A nanobody against a bacterial TusA family sulfurtransferase

We begin with a nanobody that sits against a strand, a helix and the neighbouring loops of a bacterial TusA family sulfurtransferase. The structures and binding effects we discuss may be plausible, but all are computed and none is measured.

The target sequence is: MSDGTPKHDAEWDAGDMGCGDLVLELRLRLKDMAAGKVLKLRATDPGAPEDIPAWCGLTGHSLTHKQHPNYWIKRK

The starting design is: QVQLVESGGGLVQAGDSLRLSCAASGRTSILAAVAWFRQAPGKEREFVAAILLKTDLLYYADSVRGRFTISKDNAKNTVNLRMNSLKSEDTAIYYCAARVSRERLYEFGVELFDYWGQGTQVTVSS

In silico complex, binder last:
């Protein structure tokens, strides 16, 4: 675990999954987590740097850190 | 019913790697999660790592995060634990466990797991 990154509770590697499928599968995974817990998502899709922050804003989940291809998302 | 059998334990030196395998048989389609636990002498059984079988979400205890990797092999019907950078503190009997209930799949108390293997010994010498 590198310095400066948030702690996380769960991990998921989505690979290069495209933006439509990515946010759908992300929603399903966050539903299985307790509120307040953090998912470390690996998403290599080139659209992820724009899509993940936007999706978090729309859904109310918190993007606590981003460092492409990794995103730390705290479930609302 | 489900049977779990661990393999791959042994005696290694600090810094070495080991790979444990958990072979599942029986009605494995009903399982929601598989986890590894460990028990050192004189201590309680503690959670190590878990994989949720339908979503591939991974969970790790803080003491092993970054060093251990849990994965599944659907073709062999196994769940594996790759243990890198082993320390003497990792010495324990390692147990594979599985649970059926999908409720609160983010909790890993021993009592939440329905099926258990017999364990495999890992000993890390300095």

We number each chain sequentially, without an antibody numbering scheme. CDR2 supplies much of the interface. Its T55 and L57 lie against R29 on the target's helix, with T55 adding a backbone hydrogen bond. L58 pairs backbone to backbone with the target's strand at E11, and Y59 covers target D9 and A10. From the framework, Y60 rests on target E11, while R65 forms a salt bridge with it and hydrogen-bonds to target H8. In CDR3, Y106 meets the target's loop at M33 and A34.

Mutant 1. Under I30S+K54I+Y106W, the predicted interaction is essentially unaffected, so the start remains our working design. Binder position 30 stays off the target, and I54 only grazes target R29. The larger W106 adds target D32 to the tyrosine's contacts, and binder L52 and L57 gain packing too, but R65 loses its salt bridge. Gains and losses may cancel.

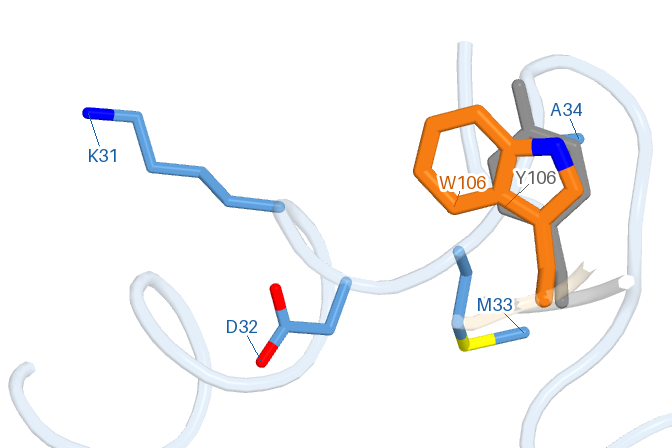
Y106W is shown with the old side chain in gray, the new one in orange and target K31, D32, M33 and A34 in blue. Only one of the repeated predictions is pictured each time, with dashes for its possible hydrogen bonds; only those that persist from model to model count as bonds in the text.

Mutant 2. The modelled effect of R102K on target engagement is negligible, and we leave it behind. Neither positive side chain holds a steady contact from this CDR3 position. A salt bridge appears elsewhere, between binder D62 and target K7, without evident benefit.

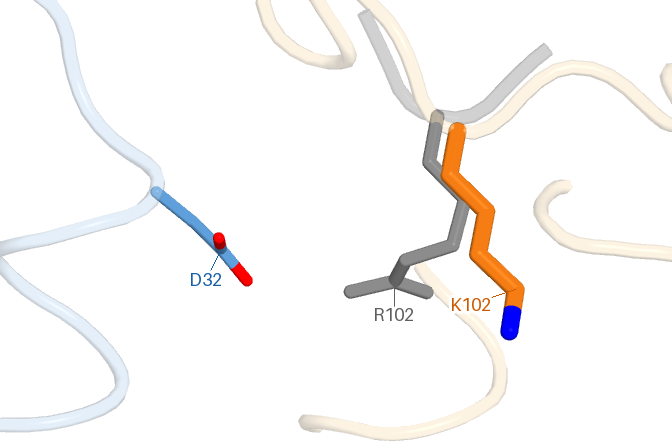
R102K is shown with target D32.

Mutant 3. With Y106M, the binder is expected to bind less tightly, so tyrosine stays. Methionine still touches target M33 and A34 and even reaches K37, while binder R65 loses its packing against target H8. A flat aromatic ring may suit this loop better than a flexible chain.

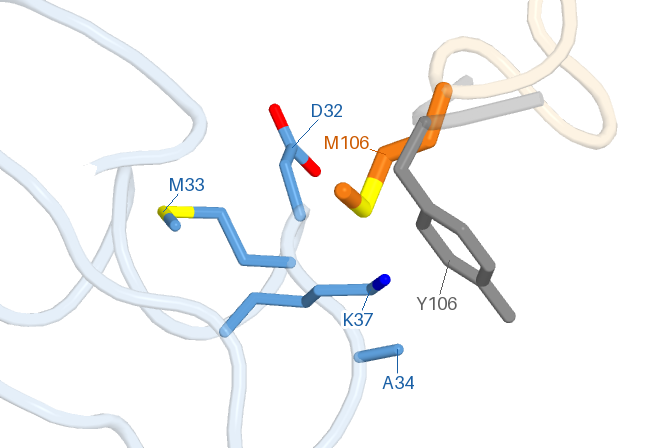
Y106M is shown with target D32, M33, A34 and K37.

Mutant 4. Under L57K, the interaction is predicted to be strongly disfavoured, and we discard it. Leucine lies against target R29, whereas the lysine mutant cannot be placed reliably on the target. We can only infer why: a positive charge beside an arginine is probably a poor replacement for a compact hydrophobic group.

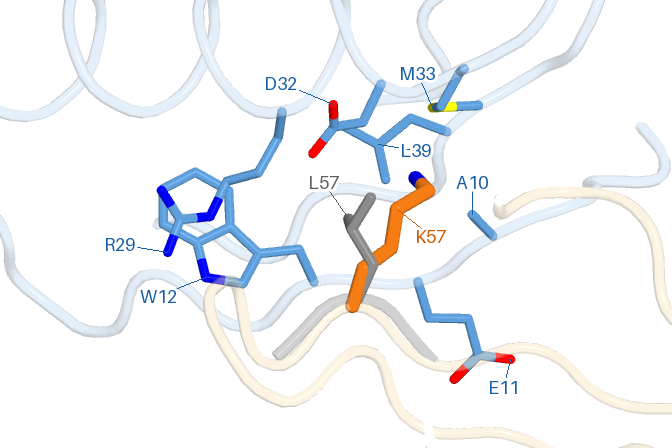
L57K is laid onto the earlier design's pose, among target residues including A10, R29 and D32.

Mutant 5. Y59W improves computed engagement and becomes the working design. Tryptophan keeps the tyrosine's contacts with target D9 and A10 and extends to M33. Its broader ring plausibly covers more of the nonpolar surface offered by the alanine and methionine.

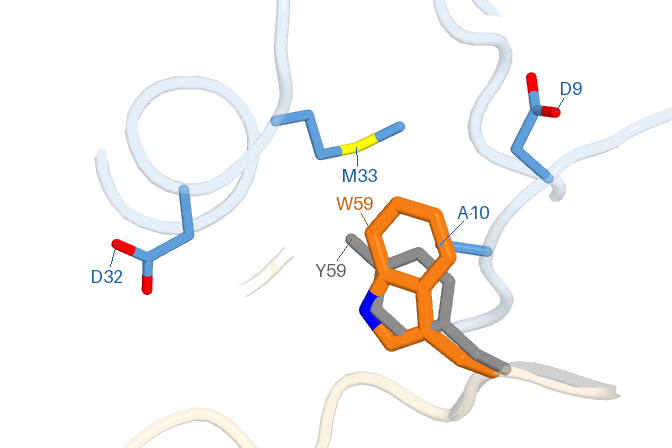
Y59W is shown with target D9, A10, D32 and M33.

Mutant 6. With L58H, we expect tighter binding, and we carry it forward. Histidine preserves the backbone pairing with target E11, adds another hydrogen bond to that residue's backbone and packs against it. A polar ring seems well suited to this exposed stretch of strand. Nearby, binder L57 trades target W12 for A10, and W59 lets go of target D9.

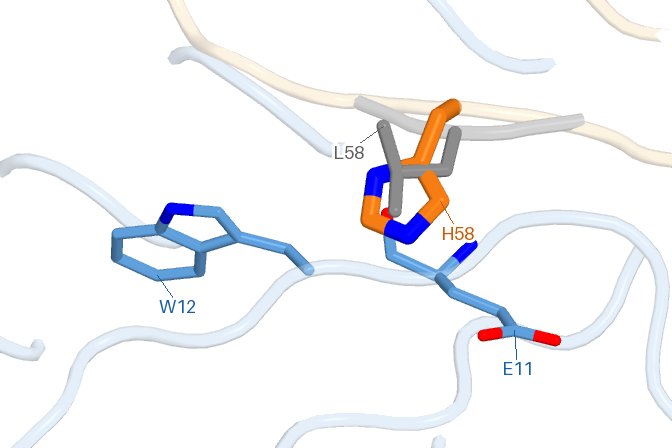
L58H is shown with target E11 and W12.

Mutant 7. Under K54R+D56T+Y106W, the predicted interaction is favoured, and all three enter the working design. Binder position 54 gives up a faint contact with target R29, and T56 brushes target E11 and W12 as the aspartate did. W106 covers target D32, M33 and A34, as the tyrosine by now does too, and binder L57 gains D32. Removing a negative charge near E11 could help, as could the larger ring, but this mutant cannot separate them.

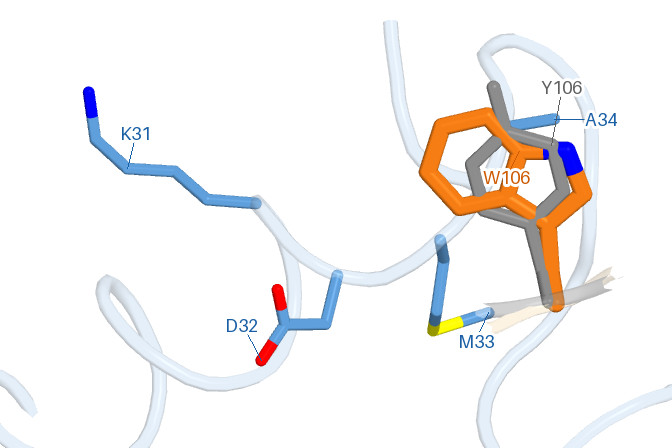
Y106W is shown with target K31, D32, M33 and A34.

Mutant 8. Modelled engagement falls sharply with T55L, so we keep threonine. Leucine still lies on target R29 and adds L28, but the backbone hydrogen bond to R29 passes to binder T56. Binder L52 and L57 both lose target D32, and L57 exchanges A10 for M33. The bulkier side chain appears to shift how CDR2 sits on the helix.

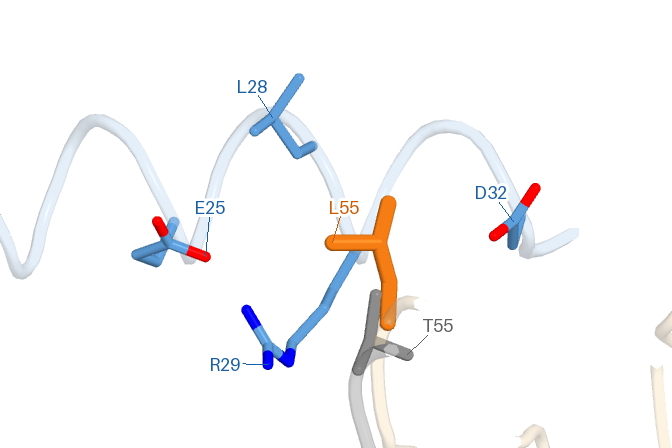
T55L is shown with target E25, L28, R29 and D32.

Mutant 9. With S29F+H58L+W59Y, the binder is expected to bind far less tightly, and we take none of them. Binder position 29 has no lasting contact in either form. L58 retains the backbone pairing but lacks histidine's extra hydrogen bond and packing at target E11. Y59 keeps target A10, regains D9 and hydrogen-bonds to the backbone of D32. Undoing two earlier gains is the likely cost, although S29F may contribute.

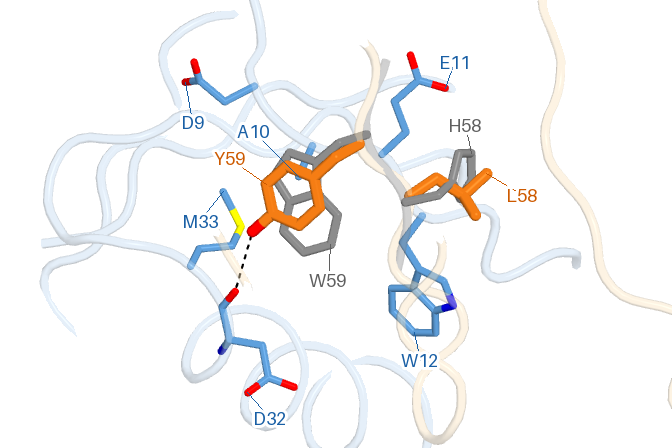
W59Y and H58L are shown with target D9, A10, E11, W12, D32 and M33.

Mutant 10. Under L57F, the predicted interaction is heavily disfavoured, and leucine stays. It now touches target A10, R29 and D32, spanning strand and helix. Phenylalanine is also hydrophobic, yet it yields no dependable pose, which suggests that size and shape matter here as well as charge.

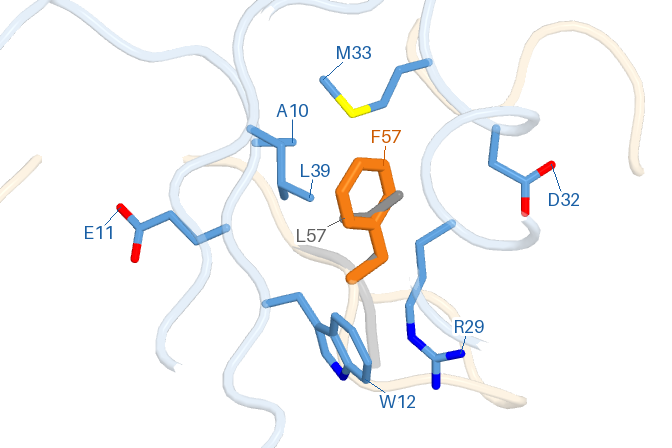
L57F is laid onto the earlier design's pose, among target residues including A10, R29 and D32.

Mutant 11. R54K leaves computed engagement comparable to that of the working design, which keeps arginine. Neither side chain settles on the target. Because this reversal isolates position 54, the gain in mutant 7 probably comes from D56T, Y106W or both.

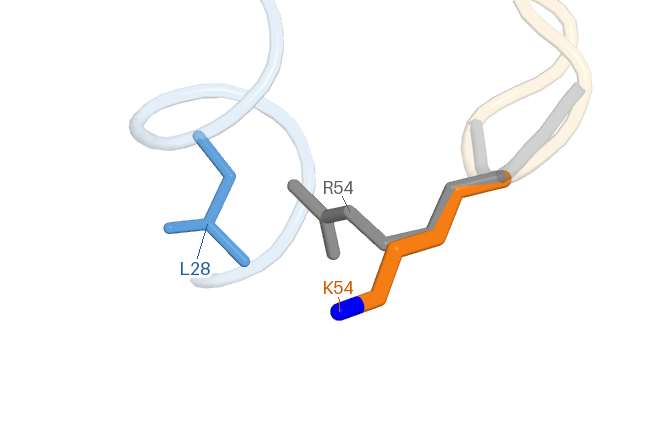
R54K is shown with target L28.

Mutant 12. With L52V+T56E+L105M, we expect weaker binding and set the group aside. The shorter V52 keeps only a trace of leucine's contact with target D32, while M105 turns a glancing contact with D32 into packing. E56 still just skims target E11 and W12, but returns a negative charge to the glutamate's neighbourhood. Lost packing and repulsion are both reasonable suspects, though no substitution is isolated.

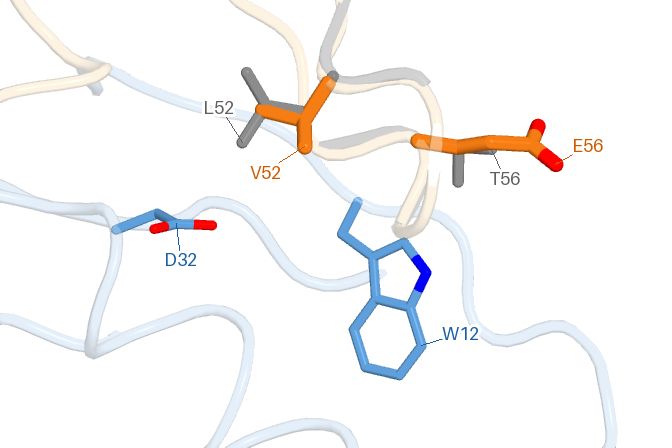
T56E and L52V are shown with target W12 and D32.

Mutant 13. Under H58N, the interaction is predicted to be markedly disfavoured, so histidine remains. Asparagine reproduces the backbone pairing, the extra hydrogen bond and the packing at target E11, so the contacts do not explain this large drop. Perhaps histidine's ring offers a fit that neither asparagine nor leucine matches.

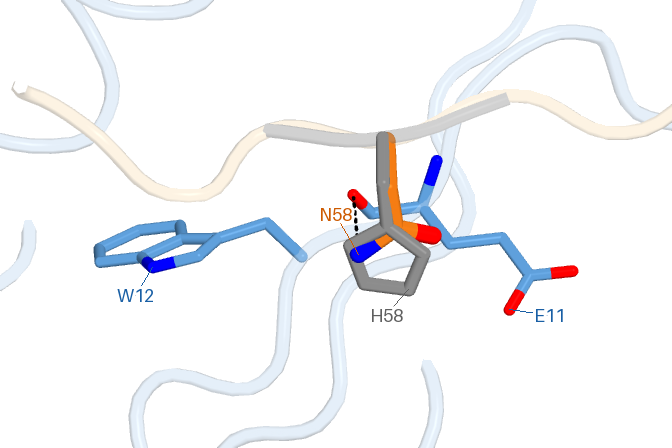
H58N is shown with target E11 and W12.

Mutant 14. Modelled engagement is greatly reduced with L57Y, and we discard it. In place of leucine's contacts with target A10, R29 and D32, we again have no trustworthy pose. Tyrosine fares like phenylalanine, consistent with a space between strand and helix that cannot take an aromatic ring.

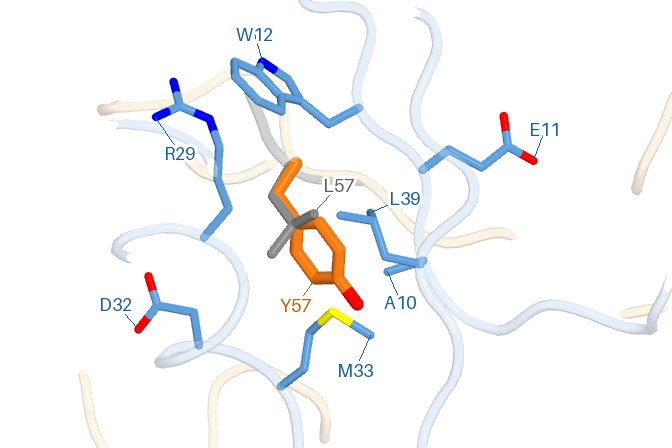
L57Y is laid onto the earlier design's pose, among target residues including A10, R29 and D32.

Mutant 15. With H58L+W59Y+V110P, the binder is expected to bind less tightly, and the working design stands. Binder position 110 stays clear of the target. L58 pairs with and packs against target E11 but lacks the extra hydrogen bond, while Y59 again adds target D9 and a hydrogen bond to the backbone of D32. The two reversals accompany a loss here as in mutant 9, though a smaller one, and the contribution of V110P is unknown.

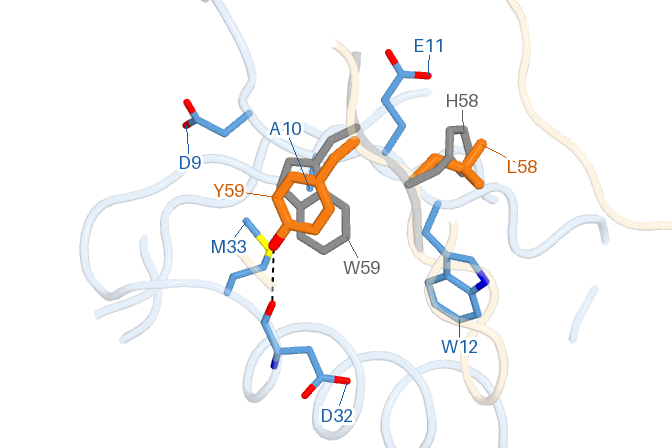
H58L and W59Y are shown with target D9, A10, E11, W12, D32 and M33.

Mutant 16. Under L105F, the predicted interaction is disfavoured, so we retain leucine. It hardly reaches target D32, whereas phenylalanine packs against it. Pressing a nonpolar ring onto a carboxylate may cost more in displaced water than the added contact returns.

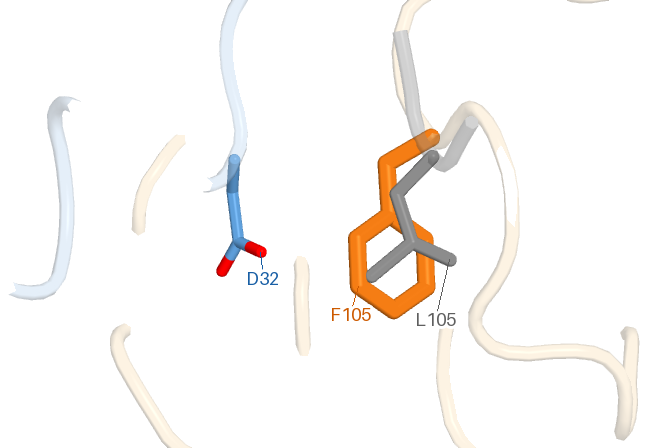
L105F is shown with target D32.

The best design overall is therefore mutant 7, which carries K54R+D56T+L58H+Y59W+Y106W relative to the start. It is predicted to bind far better than the starting nanobody, and its interface is modelled with confidence.

Its sequence is: QVQLVESGGGLVQAGDSLRLSCAASGRTSILAAVAWFRQAPGKEREFVAAILLRTTLHWYADSVRGRFTISKDNAKNTVNLRMNSLKSEDTAIYYCAARVSRERLWEFGVELFDYWGQGTQVTVSS

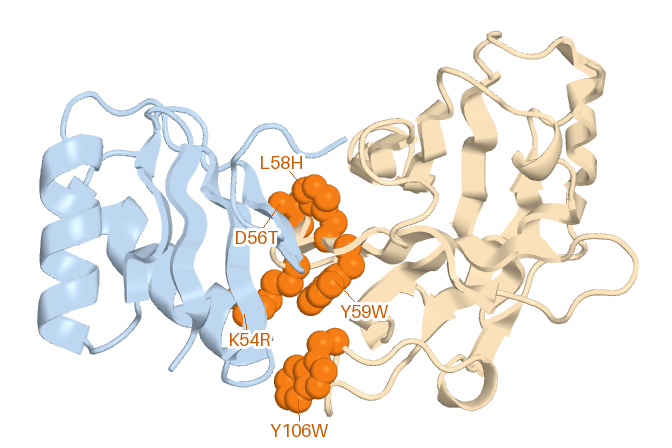
The final complex is shown with the target in pale blue, the binder in pale orange and the side chains that differ from the start as orange spheres.

So what does this target want? Along its strand, the predictions favour histidine at binder position 58, pairing with and packing against target E11, and tryptophan at 59 over target A10. Framework Y60 and R65 also hold E11, and R65 reaches target H8, although neither position is varied here. At the helix, the predictions favour a small threonine at binder position 55 against target R29, and leucine at 57 bridging target A10, R29 and D32. Binder L52 also rests on D32, and an aromatic side chain at 106, tryptophan in the final design, covers target D32, M33 and A34.

The predictions argue most strongly against lysine or an aromatic ring at binder position 57, the bulk of leucine at 55, and asparagine at 58. They also discourage phenylalanine at 105, methionine at 106 and, more tentatively, an acidic residue at 56. Exchanging arginine and lysine at 54 or 102 makes little computed difference. Above all, they favour preserving the fit of CDR2 between strand and helix, since added contacts alone do not reliably improve a design.